A binder for this site on D-arabinose 5-phosphate isomerase from Enterobacteriaceae faces a mixed chemical problem. Two target helices expose methionine, leucine and valine side chains beside charged groups and glycine-rich turns. Covering the greasy surface means displacing water from its polar neighbours too, and these then need new partners.

Target sequence: MKKILPAPHPAGALGARLLNKVHHLMRRDDAIPQVALTASVMDAMLELSRTGLGLVAVCDAQQQVQGVFTDGDLRRWLVGGGALTTPVNEAMTTGGTTLQAQSRAIDAKEILMKRKITAAPVVDENGKLTGAINLQDFYQAGII

The starting design, a 77-residue minibinder: DDELAKDIAEAYQEFAEYLRENGEWADEENADRVAEEFIEYAEEHFERKGKAANSKEFQRRLRRLADLFRRMIRSDR

The predicted pose of the binder on its target:
């Protein structure tokens, strides 16, 4: 006989999940969608395609996030007849929301929900790109 | 390499222009059809240029870009 369906574990499992930090859940290393400021829209499009997260961080030589290039940015660029050879900084969203690697996962998820965005770059205390995360990553880790 | 990426991006841009001129970007119901049409277009484009359309790298990039069309058409405004 199979066990009855598992009940949620709010005291134990939920408590542990409230202590998770963004860096425990985030995409790392070559899984991070990124291009340099010198990149073209074509380079960013290929990175969007390779990583599949729906956004690409656009970074300077010091790994500081200068903007993001999203599926929507690409759609708007192409619908407007823009060339793929154009520098990505002309097509990107300048700035954008970033998350802190050391922040609590639950707090970071709340920021995404409140701002109605599905993904964001993750930076360290010096603003250097160190990861990326989307809402599905929180869900997969059991953070509602 | 650079030449393969340029050729595929050219095909992608030409197909995107077709979608723009025919107003097909707004229809989520079309996303899978559009992705399949892009694959077919890109393979024909390469064959007309006398290039092999069956390399593993070409096919990998082509499938990933077809998936990108699906995502863009389905993206929320």

Every structure and every effect on binding described here is a computer prediction, with nothing measured in the laboratory. Each mutant is made from the best design so far, the incumbent, and compared with it.

Q: In the binder's third helix, L65 rests against target S49 and hydrogen-bonds to it through the backbone, while M72 contacts target D71, L74, R75 and L78. Does L65D/M72R bind better or worse than the starting design?

A: Far worse; predicted binding drops sharply. The mutant cannot be placed reliably on the target. Putting charges where nonpolar side chains were covered probably costs too much in lost hydration, though the two replacements cannot be judged separately.

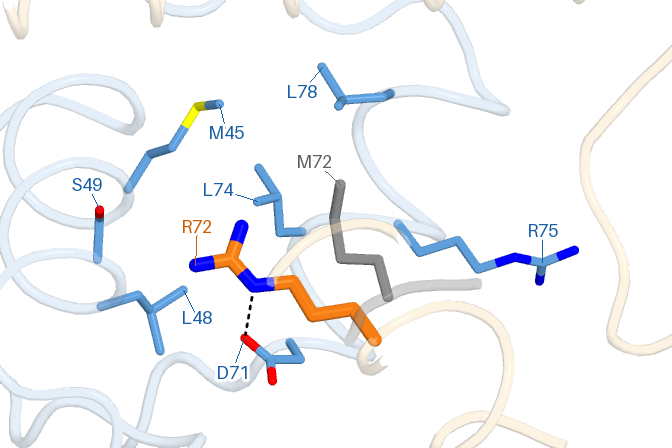
Binder replacement M72R, with the old side chain gray and the new one orange, near target D71, L74, R75 and L78 in blue. Dashes in these pictures mark polar contacts in a single prediction; the discussion ignores those that don't recur across predictions.

Q: Binder A16, in the first helix, touches target L78. Binder R71, in the third, forms a salt bridge with target D71, lies against G52 and hydrogen-bonds to the L48 backbone. Is A16T/R71S worse at binding than the incumbent?

A: Yes, it is predicted to be much worse, and no dependable binding arrangement emerges. Serine lacks the reach and charge for the salt bridge, and branched threonine may crowd target L78. Either could be responsible.

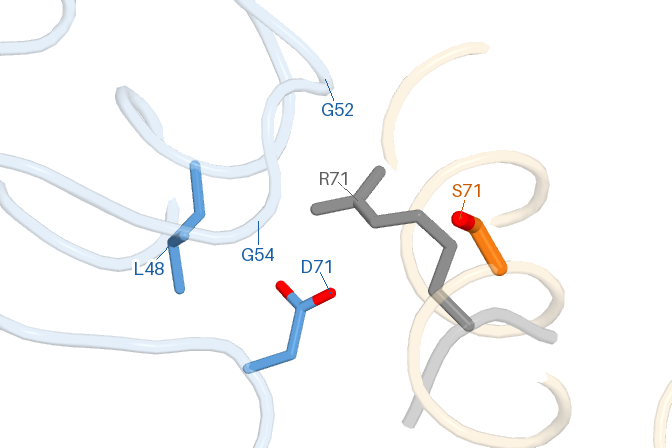
R71S near target L48, G52 and D71, with the mutant overlaid on the earlier design's pose.

Q: Binder A26 sits in a loop and only grazes target R75. Does A26E push affinity up or down?

A: Neither direction, it seems from the prediction, and the incumbent stays. E26 makes no lasting contact with the target. An acid near an arginine may look attractive, but this one probably remains in water.

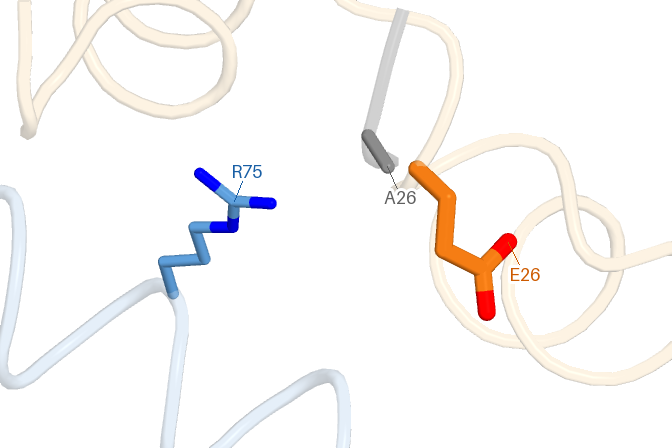
A26E shown with target R75.

Q: Binder A16 lies against target L78, and L68, in the third helix, nestles against target L48 and L74. How would A16H/L68I change the interaction?

A: It would be expected to weaken it greatly. The modelled complex is too uncertain to show contacts. Histidine may be too large for the alanine's place, while isoleucine branches closer to the backbone than leucine and may fit poorly despite being similarly greasy.

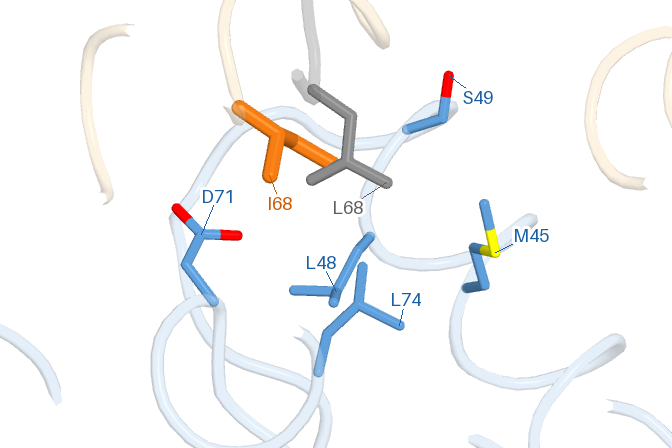
L68I near target M45, L48, S49 and L74.

Q: Binder A5, early in the first helix, brushes target L46, and the terminal R77 brushes target R75. Does A5G/R77Q bind better or worse than the incumbent?

A: Better; predicted binding improves, and both replacements are carried forward. G5 still skims target L46, and Q77 skims R76. Binder R64 gains a hydrogen bond to the backbone of target R50, while target R75 loses its packing with binder W25 and its bond to the M72 backbone. Removing a positive charge near two target arginines may ease repulsion, but the glycine could also contribute.

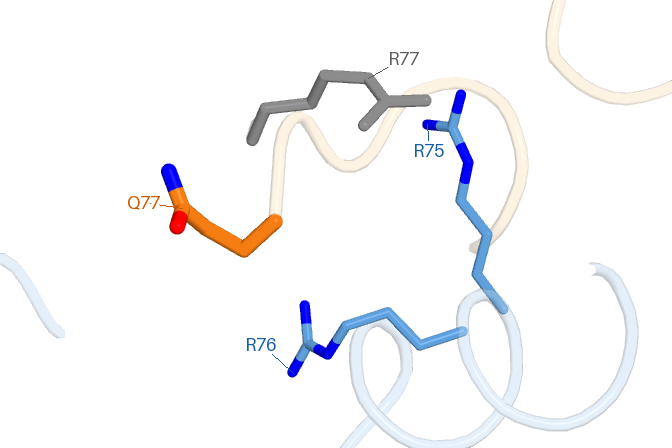
R77Q shown with target R75 and R76.

Q: Binder R20, in the first helix, lies across target V79 and G81, and binder L68 meets target L48 and L74. Is R20Y/L68Y a poorer binder than the incumbent?

A: Yes, far poorer in the prediction, with no trustworthy placement on the target. A plausible cause is that tyrosine's ring and hydroxyl do not fit the leucine's nonpolar niche, although losing R20 may matter too.

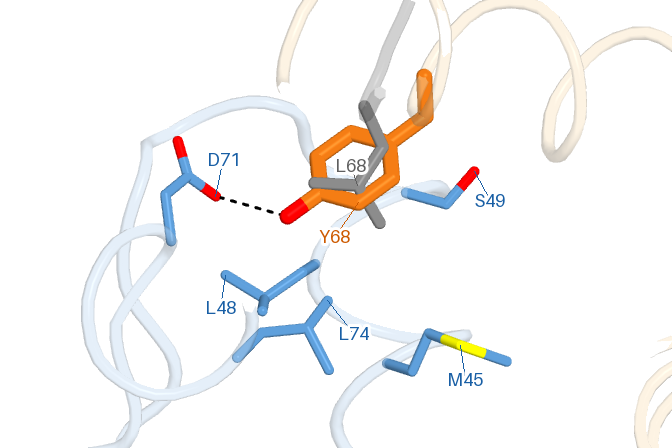
L68Y near target L48, S49, D71 and L74.

Q: The binder's loop residue W25 covers target L78 and V79, while L68 contacts target L48 and L74. Does W25R/L68F move affinity up or down?

A: Down, by a large computed margin, and the binder finds no convincing position. Arginine would replace a broad nonpolar cover with a positive charge near target R75. Phenylalanine keeps position 68 greasy but may be too bulky.

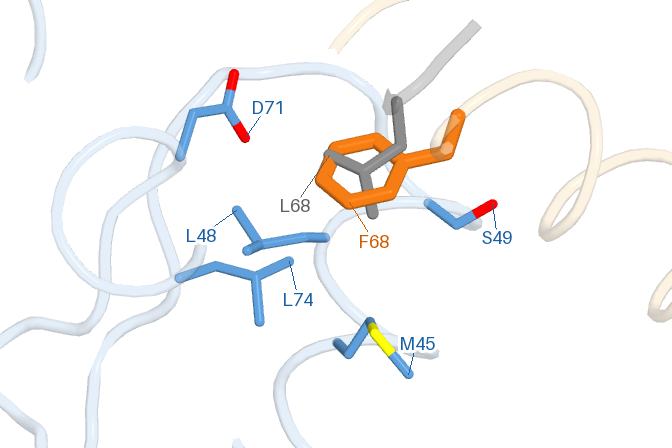
L68F near target M45, L48 and L74.

Q: Binder R71 leans on target G52 and D71 and forms a salt bridge with the latter. What would R71K do to the interaction?

A: It would weaken it, according to the prediction. K71 hardly reaches either target residue. Binder L65 picks up target M45, but the backbone of binder I73 loses its hydrogen bond to target R75. This single replacement suggests that charge alone is insufficient here, and that arginine's longer reach and flat, hydrogen-bonding tip matter.

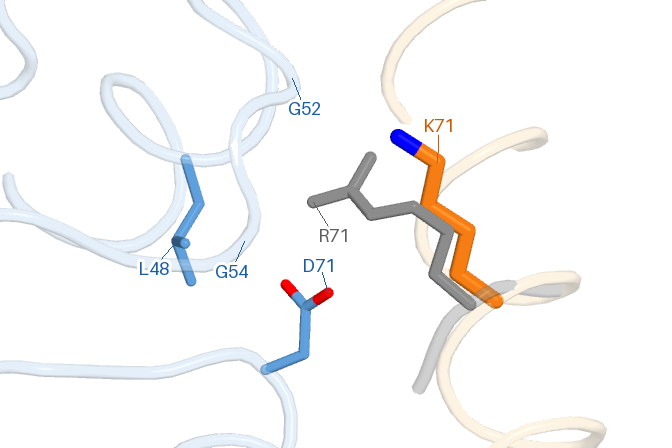
R71K near target L48, G52, G54 and D71.

Q: In the third helix, binder R64 hydrogen-bonds to the backbone of target R50, and L65 meets target S49 through packing and a backbone hydrogen bond. Does R64K/L65Y bind better or worse than the incumbent?

A: Worse; modelled binding drops. K64 keeps the bond to R50, and Y65 contacts target M45 and S49 but loses the backbone bond. Binder A9 and L68 also reach M45, and L68 adds S49. The larger ring may shift how the helix sits, so that more contact need not mean a better fit.

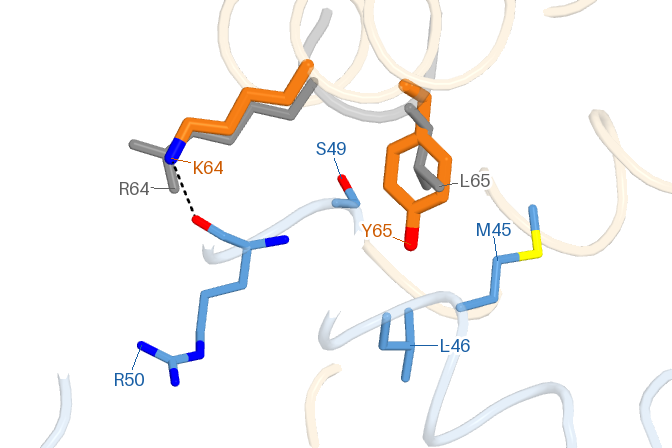
R64K/L65Y near target M45, L46, S49 and R50.

Q: Binder Q77, at the chain's end, has only a glancing contact with target R76. Is Q77H worse at binding than the incumbent?

A: No, they are predicted to be comparable, and Q77 is retained. H77 has no persistent partner on the target. An exposed terminus can probably accept either of these largely uncharged side chains.

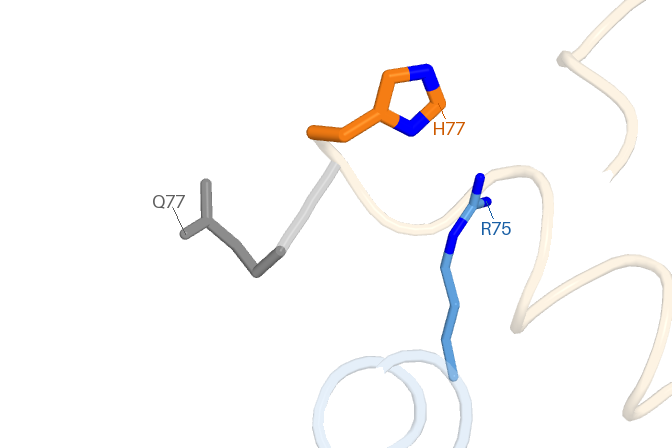
Q77H shown with target R75, with the old binder overlaid on the new pose.

Q: Binder M72 sits against target L74, R75 and L78, while D76, in the binder's tail, just brushes R75. Does M72L/D76P push affinity up or down?

A: Up, in the prediction, and this mutant becomes the incumbent. L72 contacts target D71, L74 and R75, and its backbone hydrogen-bonds to R75. Binder P76 and W25 also close against that arginine. In exchange, binder R64 loses its bond to target R50, L68 its contact with L48, and R71 its packing against D71. Leucine and proline are less flexible than the residues they replace and may together form a steadier cradle for target R75.

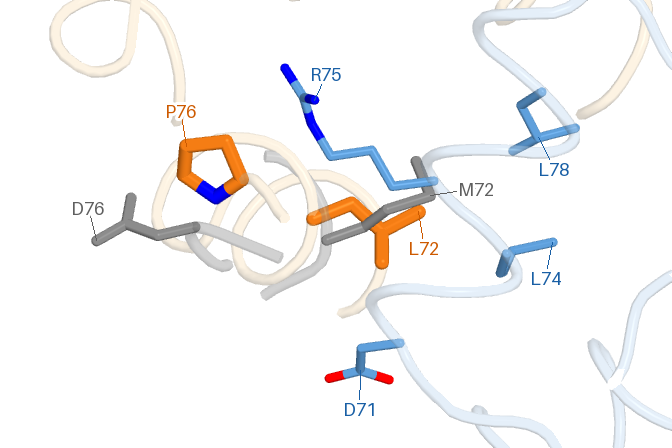
M72L/D76P near target D71, L74, R75 and L78.

Q: Binder R61, in the third helix, lightly touches target L46 and S49, and Q77 grazes target R76. How would R61Y/Q77R change the interaction?

A: It is predicted to weaken it severely. Binder Y61 and L65 both settle against target L46, while R77 holds no steady contact. These contacts do not explain the loss. Restoring a positive charge near the target's arginines may contribute, but the tyrosine's share is unknown.

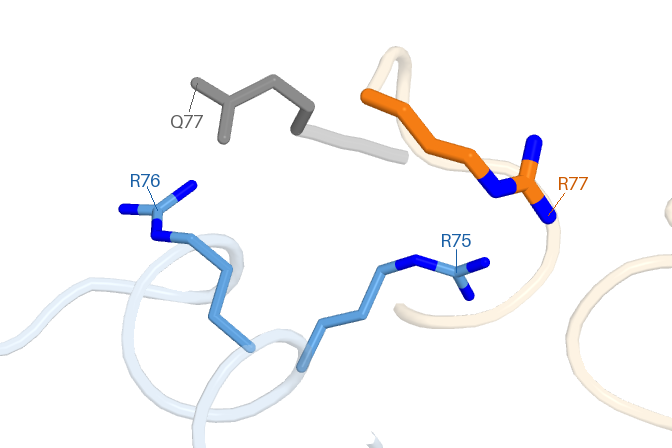
Q77R shown with target R75 and R76.

Q: Binder R61 skims target L46 and S49, and L68 now rests on target L74. Does R61N/L68R bind better or worse than the incumbent?

A: Much worse; computed binding falls steeply, and no reliable complex forms in the model. Forcing a charge against nonpolar target L74 is the likely difficulty. That fits the earlier losses involving position 68, although each also carries a second replacement.

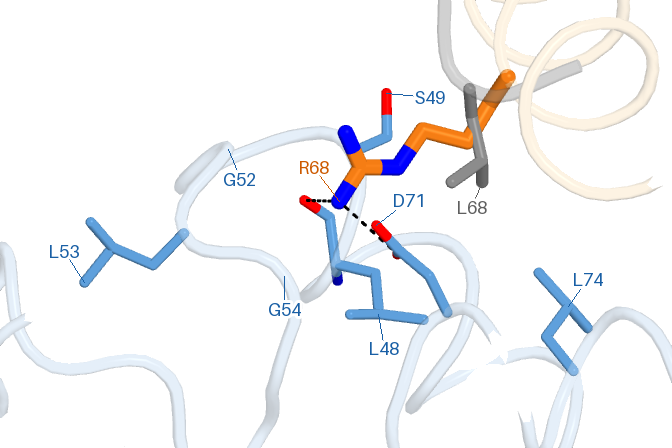
L68R near target L48, S49, D71 and L74.

Q: Binder I8, in the first helix, makes no regular contact with the target. Is I8L a poorer binder than the incumbent?

A: No, it is predicted to be better, and it becomes the new incumbent. L8 has no steady target contact either, so the interface offers no explanation. Leucine favors helices more than isoleucine does, and it may support the helix that presents binder A9, Y12 and A16.

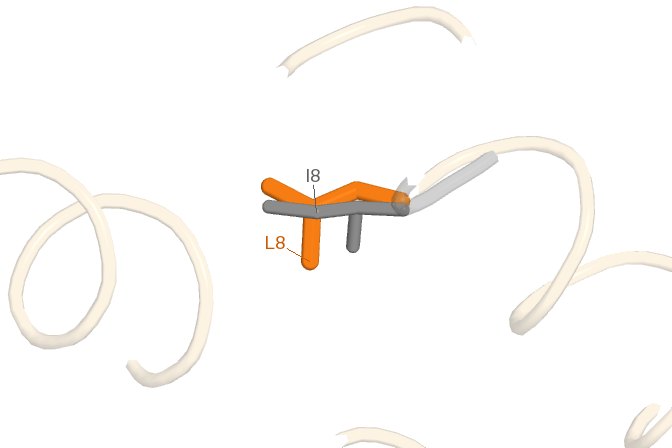
I8L in the binder, with no target residue close enough to be drawn.

Q: Binder G5 grazes target L46, while R71 lies against target G52 and pairs with the charge of D71. Does G5E/R71K send affinity up or down?

A: Down, and the predicted fall is large. E5 presses against target L46, and K71 keeps the salt bridge but leaves G52. Binder L65 also stops packing against target S49. R71K is unfavorable alone in an earlier incumbent, and an acid against a leucine may add to that cost.

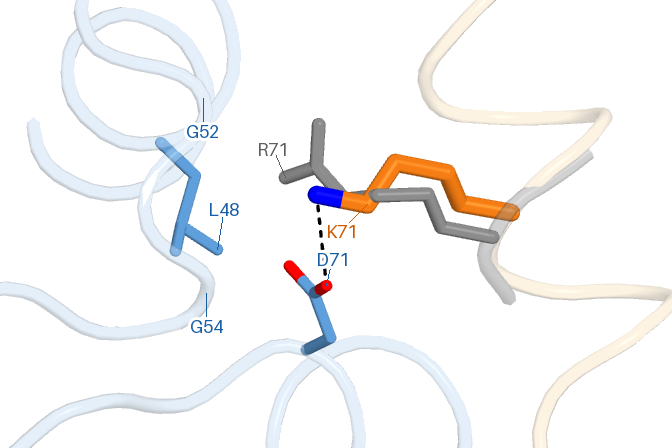
R71K shown with target L48, G52, G54 and D71.

Q: Binder E17, in the first helix, just reaches target G81, and L65 rests on target S49 with a backbone hydrogen bond to it. What would E17K/L65Q do to the interaction?

A: It would be expected to weaken it. K17 has no stable target contact. Q65 keeps the leucine's contacts and adds a side-chain hydrogen bond to S49, while binder L68 gains target L48 and S49. The new bond may not repay the cost of taking an amide out of water, though the charge reversal at position 17 could also matter.

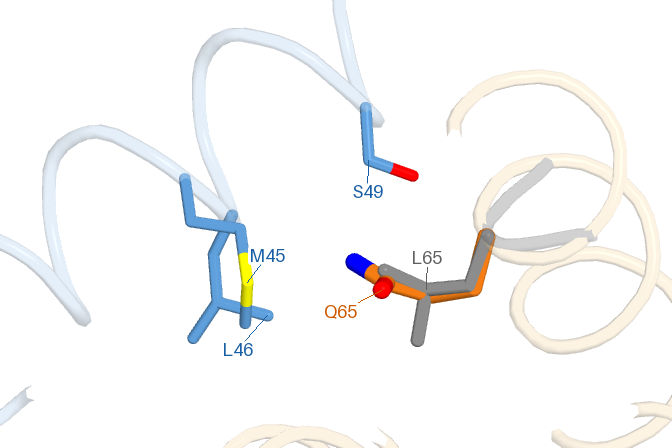
L65Q near target M45, L46 and S49.

Q: Binder D2, in the opening loop, brushes target L46. Binder L72 contacts target D71, L74 and R75, with a backbone hydrogen bond to R75. Does D2M/L72M bind better or worse than the incumbent?

A: Worse; predicted binding drops. M2 finds no steady partner, and M72 trades target D71 for L78 and loses the bond to R75. Binder Y12 gains target L74, and L68 gains L48 and S49, but hydrogen bonds from binder Q13 to target L84 and from the W25 backbone to R75 disappear. Leucine may support this polar network better, although position 72 is never changed alone.

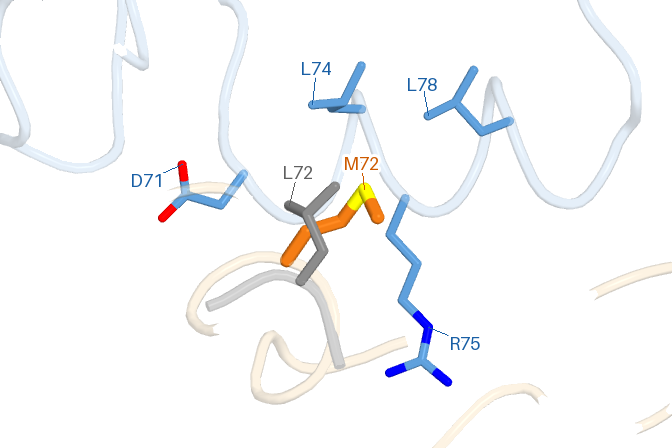
L72M near target D71, L74, R75 and L78.

The best design overall carries A5G/I8L/M72L/D76P/R77Q. It is predicted to bind far better than the starting design, and its interface is modelled with confidence.

Its sequence: DDELGKDLAEAYQEFAEYLRENGEWADEENADRVAEEFIEYAEEHFERKGKAANSKEFQRRLRRLADLFRRLIRSPQ

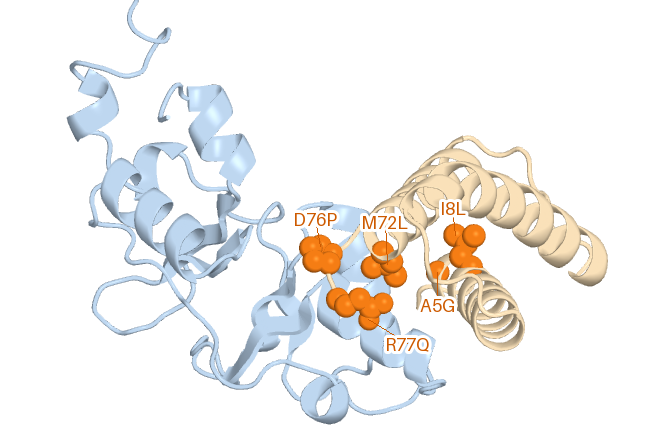
The whole final complex, with the target pale blue, the binder pale orange and the side chains that differ from the start as orange spheres.

The predictions favor a binder that covers this target's nonpolar patch with two helices and a loop. In the first helix, A9 meets target M42, Y12 meets M45 and L78, and small A16 meets L78. Binder Q13 hydrogen-bonds to the backbone of target L84, R20 covers V79 and G81, and the loop's aromatic W25 spans R75, L78 and V79. In the third helix, the favored side chain at 65, 68 and 72 is leucine, facing target S49, L74 and the surface around R75, though these preferences come from paired replacements.

On the polar side, the predictions favor arginine over lysine at binder position 71, opposite target D71. They also favor enclosing target R75, with hydrogen bonds from the backbones of binder W25, L72 and I73 and with P76 alongside. Leucine at binder position 8 helps from outside the interface, and an uncharged side chain at 77 appears suitable. The choices to avoid, on this computed evidence, are charged, polar or aromatic side chains in place of the interface leucines, isoleucine at 68, extra bulk at 16 and a shorter side chain at 71. Added contacts alone are a poor guide, since several mutants gain them and still lose predicted affinity.